# Swapping side chains on a minibinder for an MGMT family protein

The target is an MGMT family protein from a Leptospiraceae bacterium: MSADRQSLNNANDLRNRIVQCIKSIPAGRVASYGQIAKMAGHPRAARQVARVLRQSGRSENLPWHRIINSGGRISLPGRGQIDSPYARQKSLLIKEGIKFDATDRVDFKQFGVRRIRRADMSSKASRKR

The starting design is a 92-residue minibinder: SELAEAYGKWLKNFLPNLEKAKQKAEDFLKFVVGVADRVKREGGGGAEEILEELEDLIEKIEDPIIYMEHLAIWEVEQFENFLEKMRELEQQ

Folding the sequences together gives this model.
């Protein structure tokens, strides 16, 4: 297998695992980009999680709004602007019962994912990093 | 219009500067990842604790990179929407 084909196959495998992990986030919970990357077995792929969301989040009906940065903040621009990406994400989270504090931060202790089932993943993959 | 030209000029300056800032963060991330990989490969006592700190730092560096990628796309979209609105007003 050529290096180019192997790189494409690896990227598709990571993308698919990221999509599975995103879909597993229940309503009313949030995860960071880094948490999704770790769950997907690639703990240093947080930037790839963000790219998957940009490329496929709405077209694949992913719960993209449930992913925020590690500081508990929305990582989309347009804070304070009507109908911005920021405002849309915040509205969706509020609808699901998420609370933002006075500094617009979500408390991961209260709203972070706690027990994510990896039943869709192989048992070997679900136990790796 | 003068406003459209000024906005375009500002954006032409802003986007390369944003990319430079993103690239500096990516370079630092690459360095920290390299250190983490070396510790994992050559680690002795205490390596796990050091790796945890390095992984936390990696995540803190990744957050602004992710935001900067979103911001670049957003600013281009805002400019394009502005130009479309200007065309609509000019046809009235």
């Amino acid at each position: 297998m050529s290096a180019d084909r192997q790189s494409l196959n690896n990227a598709n495998d990571l993308r698919n695992r990221i999509v599975q992990c995103i879909k597993s986030i229940p309503a009313g919970r949030v995860a960071s980009y880094g948490q999704i990357a770790k769950m997907a077995g690639h703990p240093r792929a947080a930037r790839q999680v963000a790219r998957v969301l940009r490329q496929s989040g709405r077209s694949e009906n992913l719960p993209w709004h449930r992913i925020i940065n590690s500081g508990g903040r929305i990582s989309l621009p347009g804070r304070g602007q009507i109908d911005s990406p920021y405002a849309r994400q915040k509205s969706l989270l509020i609808k699901e019962g998420i609370k933002f504090d006075a500094t617009d931060r979500v408390d991961f202790k209260q709203f972070g994912v706690r027990r994510i089932r990896r039943a869709d993943m192989s048992s070997k993959a679900s136990r790796k990093r | 219009s003068e406003l459209a030209e000024a906005y375009g000029k500002w954006l032409k300056n802003f986007l390369p500067n944003l990319e430079k800032a993103k690239q500096k963060a990516e370079d630092f991330l690459k360095f920290v990842v390299g250190v983490a990989d070396r510790v994992k490969r050559e680690g002795g006592g205490g390596a796990e604790e050091i790796l945890e700190e390095l992984e936390d730092l990696i995540e803190k560096i990744e957050d602004p990179i992710i935001y900067m990628e979103h911001l670049a796309i957003w600013e281009v979209e805002q400019f394009e929407n502005f130009l479309e609105k200007m065309r609509e007003l000019e046809q009235q």

The site on the target combines helical residues, including Y33, A46, R47, A50 and R54, with loop residues such as S32, R44, N69, S70 and S75 through G78. The binder meets it mainly with helix 2, with some help from helix 1.

All structures and outcomes here are computed, and none has been measured. Every swap is in the binder, and each variant is compared with the baseline, the best design up to that point.

## E62N and E80K

In helix 2, E62 rests against target A46, while E80 has no lasting contact with the target. Does swapping in asparagine and lysine raise predicted binding?

It does, and this variant becomes the baseline. N62 now lies against target R47, and K80 stays clear of the interface. R47 also gains closer contact with binder E26 and a salt bridge to binder E69, though the like-charged binder K22 comes near. A better arrangement around this arginine may explain the gain, but neither swap can take the credit alone.

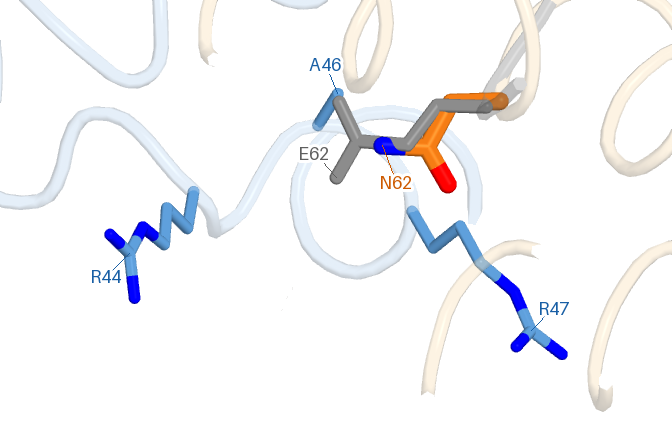
E62N near target R44, A46 and R47, with the old side chain in gray, the new one in orange and target residues in blue. Dashes in these pictures mark polar contacts in a single prediction; a bond that most other predictions lack is treated as absent in the text.

## E26K and H70N

E26, in helix 1, forms a salt bridge with target R47. H70, in helix 2, touches target R54 and L76 and hydrogen-bonds to the S75 backbone. Would these swaps tighten or loosen the modelled grip?

Neither, likely, so the baseline stays. K26 puts a positive charge near R47, while binder K22 is no longer close to it. N70 keeps the backbone bond and the L76 contact, and adds a hydrogen bond to R54. Either both swaps are tolerated or their effects cancel.

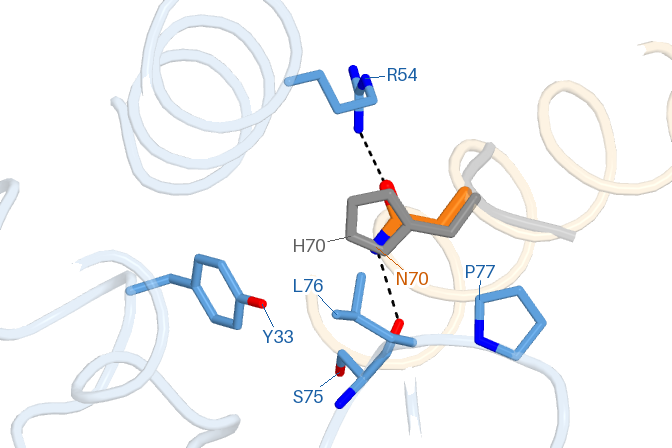
H70N with target Y33, R54, S75, L76 and P77.

## E59N and I66M

Both positions are in helix 2. E59 hydrogen-bonds to target S32 and touches S70, and I66 nestles among target Y33, A46, R47 and A50. What's this pair likely to do to binding?

Likely diminish it, by a lot. N59 loses the S32 bond and only grazes target G34 and S70. M66 keeps the isoleucine's neighbors, while binder Y67 loses touch with target S75. Asparagine may be too short to stand in for glutamate, and flexible methionine may fit less snugly than branched isoleucine.

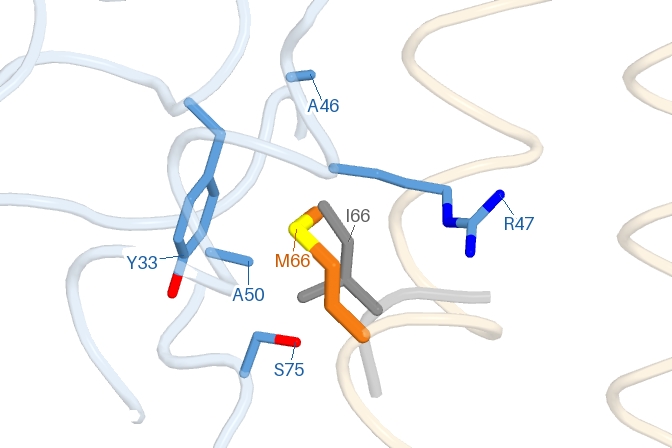
I66M among target Y33, A46, R47, A50 and S75.

## D63E and I73A

D63, in helix 2, sits against target N69 and S70, hydrogen-bonding to both the side chain and backbone of S70. Farther along, I73 just brushes target R54. Would this variant hurt the binder's grip?

Yes, it is predicted to weaken binding. E63 keeps the same bonds, A73 loses contact, and binder W74 picks up target Q81. The contacts offer little explanation, though the longer acid might be strained or the isoleucine missed.

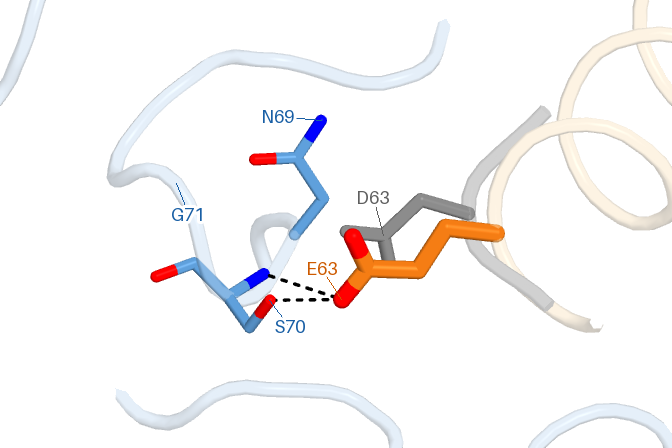
D63E beside target N69, S70 and G71.

## D63L and Y67W

D63 holds target S70 through hydrogen bonds, and Y67, a helical turn away, lies against target S75 and P77. Do leucine and tryptophan raise predicted binding?

They don't; they lower it sharply, and the binder can no longer be placed reliably. Leucine's side chain cannot hydrogen-bond, which is a plausible cause, although the bulkier tryptophan may contribute.

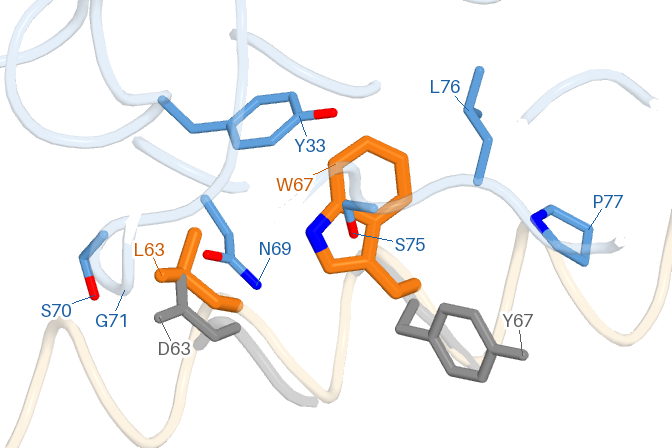
Y67W and D63L, overlaid on the earlier design's pose, with target Y33, N69, S70, S75 and P77.

## E55A and I66H

E55, in helix 2, makes a salt bridge with target R44, while I66 fills the patch around target Y33 and A50. Would these swaps tighten or loosen the grip?

Loosen it considerably, the prediction says, with no dependable bound structure. Alanine gives up the charge pairing, and histidine brings a polar ring into a largely nonpolar spot. Either could be responsible.

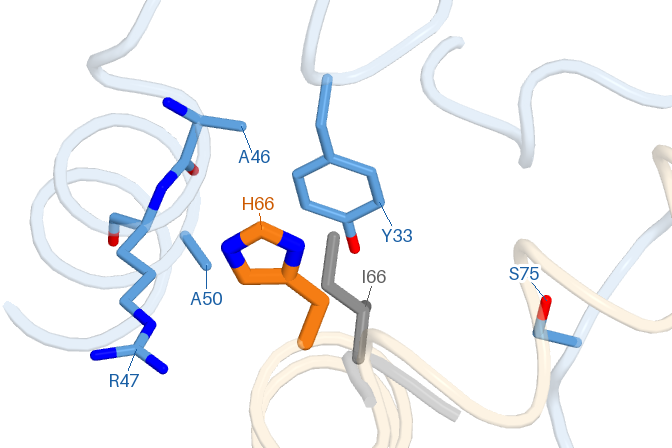
I66H with target Y33, A46, R47, A50 and S75.

## E59R and E69A

E59 bonds to target S32, and E69, also in helix 2, forms salt bridges with target R47 and R54. What are arginine and alanine likely to do to binding?

Likely diminish it greatly, and the binder's position becomes uncertain. Together the swaps remove two acids and add a positive charge opposite an arginine-rich surface, so a poorer charge match is a reasonable guess.

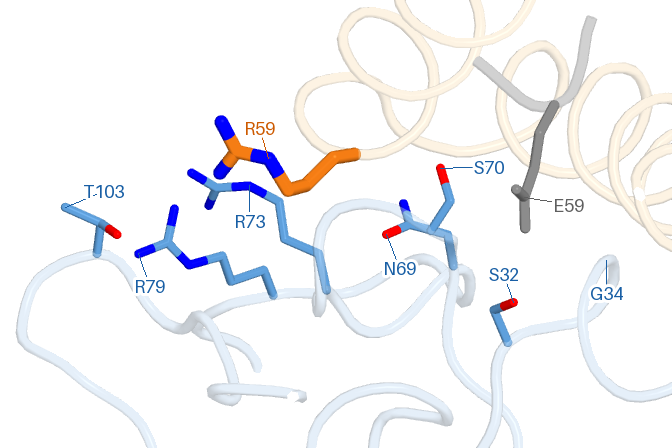
E59R, overlaid on the earlier design's pose, with target residues including S32, G34, N69 and S70.

## I66H and Y67Q

These neighbors touch different parts of the site: I66 the target helices at Y33 and A46, and Y67 the target loop at S75 and P77. Would the variant hurt the grip?

Yes, predicted binding falls steeply and no convincing complex emerges. Both variants carrying I66H fare this way, which casts suspicion on the histidine without isolating it.

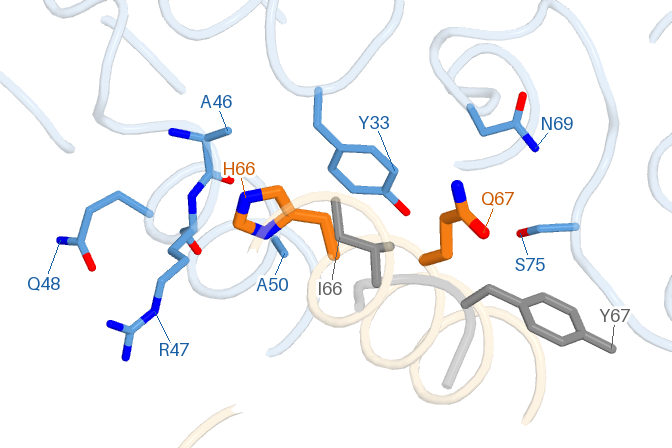
I66H and Y67Q with target residues including Y33, A46, R47, A50 and S75.

## G45E and Y67E

G45 sits in a binder loop with no persistent target contact, while Y67 leans on target S75 and P77. Does glutamate at both positions raise predicted binding?

It doesn't; binding is about flat, and the baseline is kept. E45 makes no lasting contact, and E67 only skims S75. Binder H70 gains contact with S75, while binder E69 loses its bridge to target R47. The tyrosine ring seems dispensable here, which points toward positions 63 and 66 in the earlier losses involving Y67.

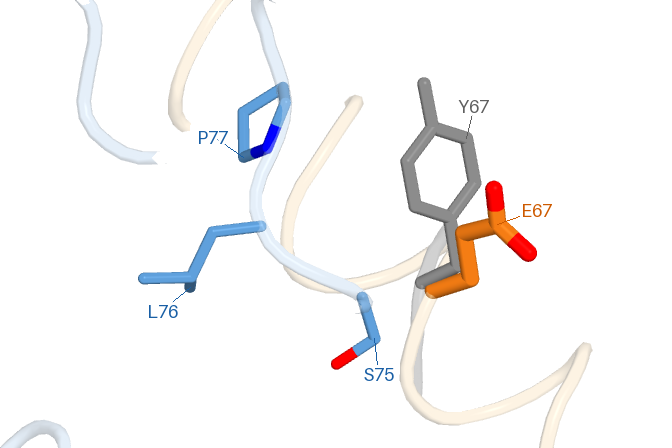
Y67E beside target S75, L76 and P77.

## I66L and Y67F

I66 is lodged among target Y33, A46, R47 and A50, with Y67 alongside on target S75 and P77. Would two chemically conservative swaps tighten or loosen the modelled grip?

Loosen it badly, leaving no trustworthy placement. Since position 67 can accept glutamate, leucine at 66 is the likelier cause. It matches isoleucine in size but branches farther from the backbone, so shape may matter as much as hydrophobicity.

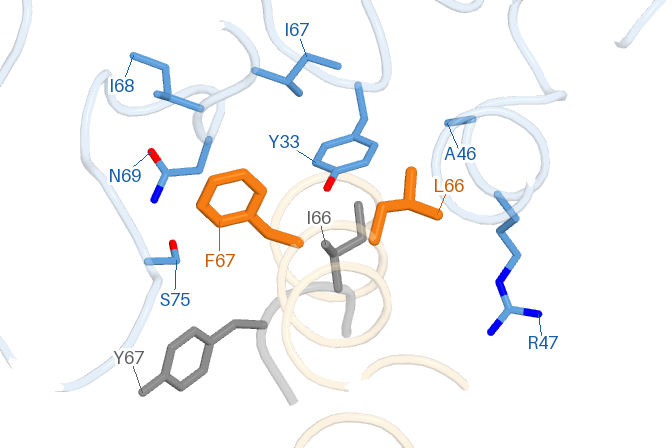
I66L and Y67F with target residues including Y33, A46, R47, N69 and S75.

## D63L and I73K

D63 hydrogen-bonds to target S70, and I73 lightly touches target R54. What are leucine and lysine likely to do to binding?

Likely cut it severely, with the bound arrangement unresolved. D63L has now fared poorly with two different partners, consistent with a need for those hydrogen bonds. Lysine near R54 could add repulsion.

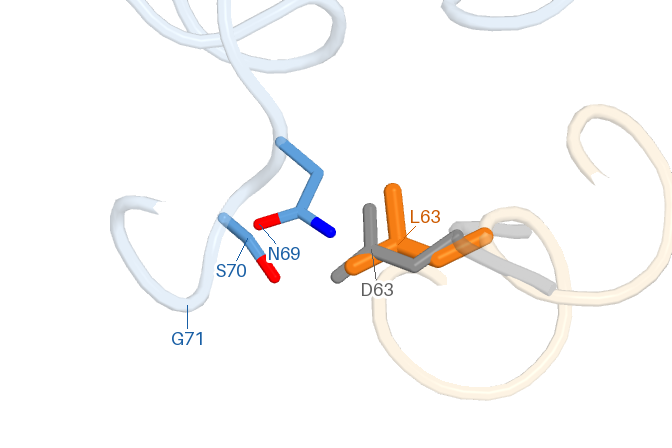
D63L, overlaid on the earlier design's pose, by target N69, S70 and G71.

## D63P and E69P

Within helix 2, D63 engages target S70, and E69 pairs with target R47 and R54. Would proline at both positions hurt the grip?

Yes, binding is predicted to be far weaker, and no reliable pose is found. Proline can replace neither acid's polar contacts, and it lacks the backbone NH that helices rely on, so the main binding helix may also be distorted.

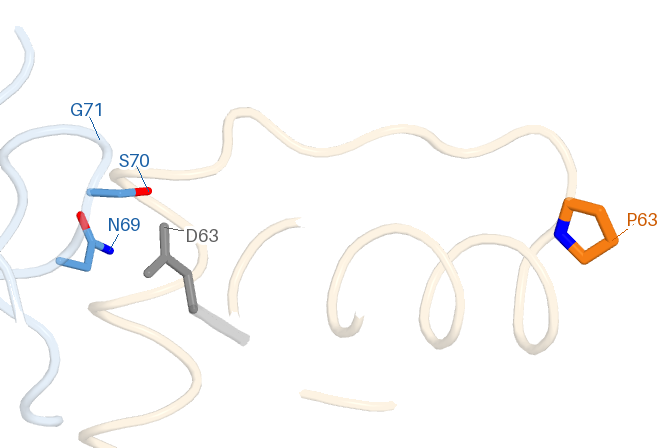
D63P, overlaid on the earlier design's pose, by target N69, S70 and G71.

## E59K and L71K

E59 reaches target S32 and S70, while L71, later in helix 2, has only glancing contact with target P77. Do two lysines raise predicted binding?

They don't; they lower it substantially. K59 loses the S32 bond and hardly reaches S70. K71 grazes P77 much as leucine does, and binder I73 settles against target R54. The lost bond and added positive charge are plausible causes, though L71 could also matter to the binder's own fold.

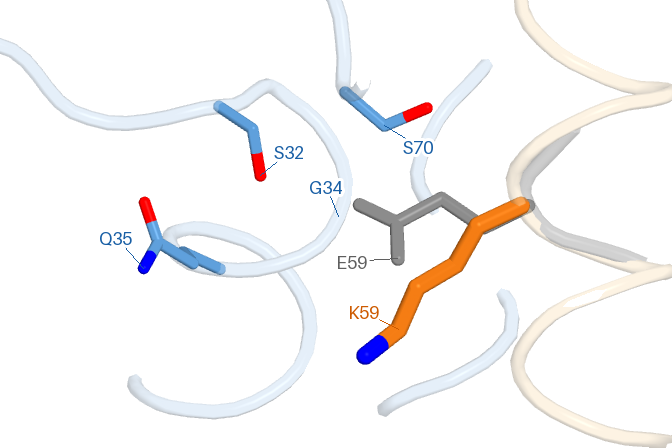
E59K with target S32, G34, Q35 and S70.

## N62F and H70D

N62 lies against target R47. H70 contacts target R54 and L76 and bonds to the S75 backbone. Would these swaps tighten or loosen the grip?

Loosen it markedly, by prediction, and the docking becomes unreliable. Phenylalanine may crowd R47. Aspartate, unlike histidine or the asparagine seen earlier, normally cannot donate a side-chain hydrogen bond, which might cost the link to S75.

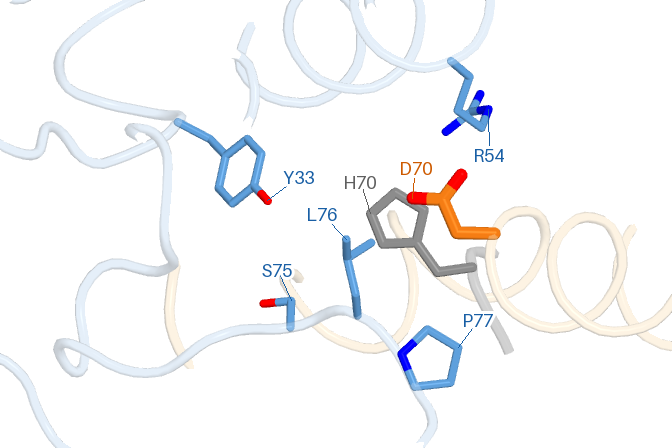
H70D with target Y33, R54, S75, L76 and P77.

## E59M and D63S

E59 and D63 sit on successive turns of helix 2, bonding to target S32 and S70 respectively. What are methionine and serine likely to do to binding?

Likely diminish it heavily, with no well-defined complex. Methionine is a poor hydrogen-bond partner, and serine is shorter than aspartate and uncharged, so both polar anchors may be lost at once.

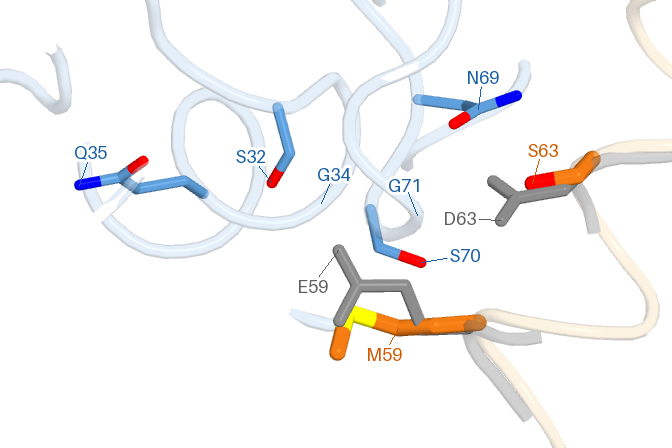
E59M and D63S with target residues including S32, G34, N69 and S70.

## F28Y and P64A

Neither F28 in helix 1 nor P64 in helix 2 keeps steady contact with the target. Would this variant hurt the grip?

No, it is predicted to improve it, and both swaps carry forward. Neither new residue engages the target. Binder H70 gains contact with target S75, and binder D63 sits less closely against target S70 while keeping its hydrogen bonds. These small shifts don't explain the gain. Alanine may steady the helix where proline interrupted it, but the tyrosine could contribute too.

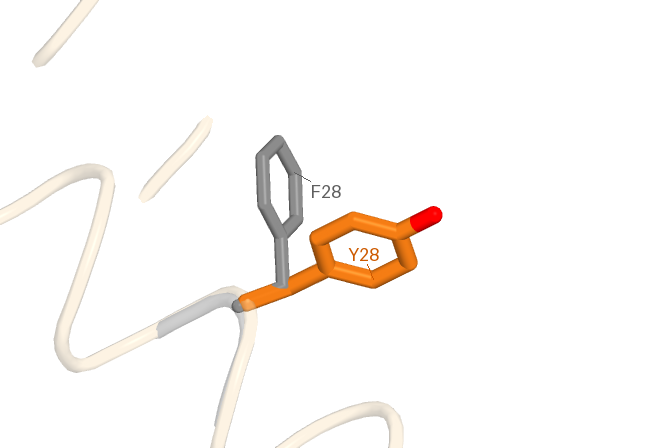
F28Y, with no target residue close enough to be drawn.

## What the target wants from a binder

The best design carries F28Y, E62N, P64A and E80K, and is predicted to bind far better than the start, with a confidently modelled interface: SELAEAYGKWLKNFLPNLEKAKQKAEDYLKFVVGVADRVKREGGGGAEEILEELEDLIEKINDAIIYMEHLAIWEVEQFKNFLEKMRELEQQ

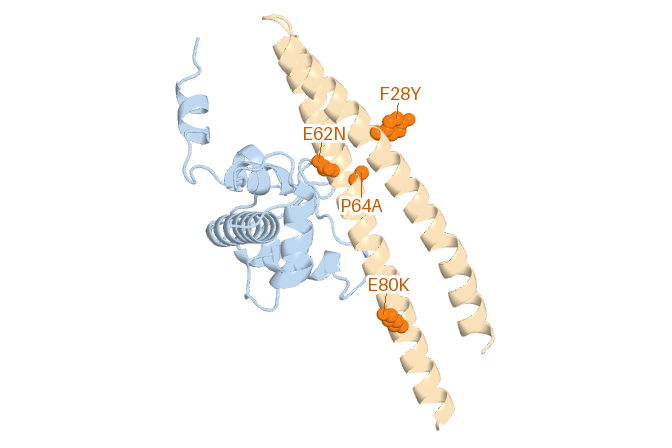
The final complex, with the target in pale blue, the binder in pale orange and side chains that differ from the start as orange spheres.

The predictions favor a helix that presents isoleucine at 66 to target Y33, A46, R47 and A50, glutamate at 59 to target S32, and aspartate at 63 to target S70. Every variant that changes one of these fares worse, even with similar side chains, though each also carries a second swap.

Around that center, binder acids meet target arginines: D37 and E55 pair with R44, E26 with R47, and E69 with R47 and R54. Their individual worth is unresolved, and E26 appears replaceable. Position 70 seems to suit a hydrogen-bond donor such as histidine or asparagine, while position 67 need not be aromatic. Binder I65 and I73 rest against target R47 and R54, and binder W74 covers target P77, G78 and P85.

Overall, the predictions favor preserving the central fit and polar anchors while refining the positions around them. They argue against prolines in the binding helix, nonpolar residues at 59 or 63, reshaping position 66, and positive charge at 59.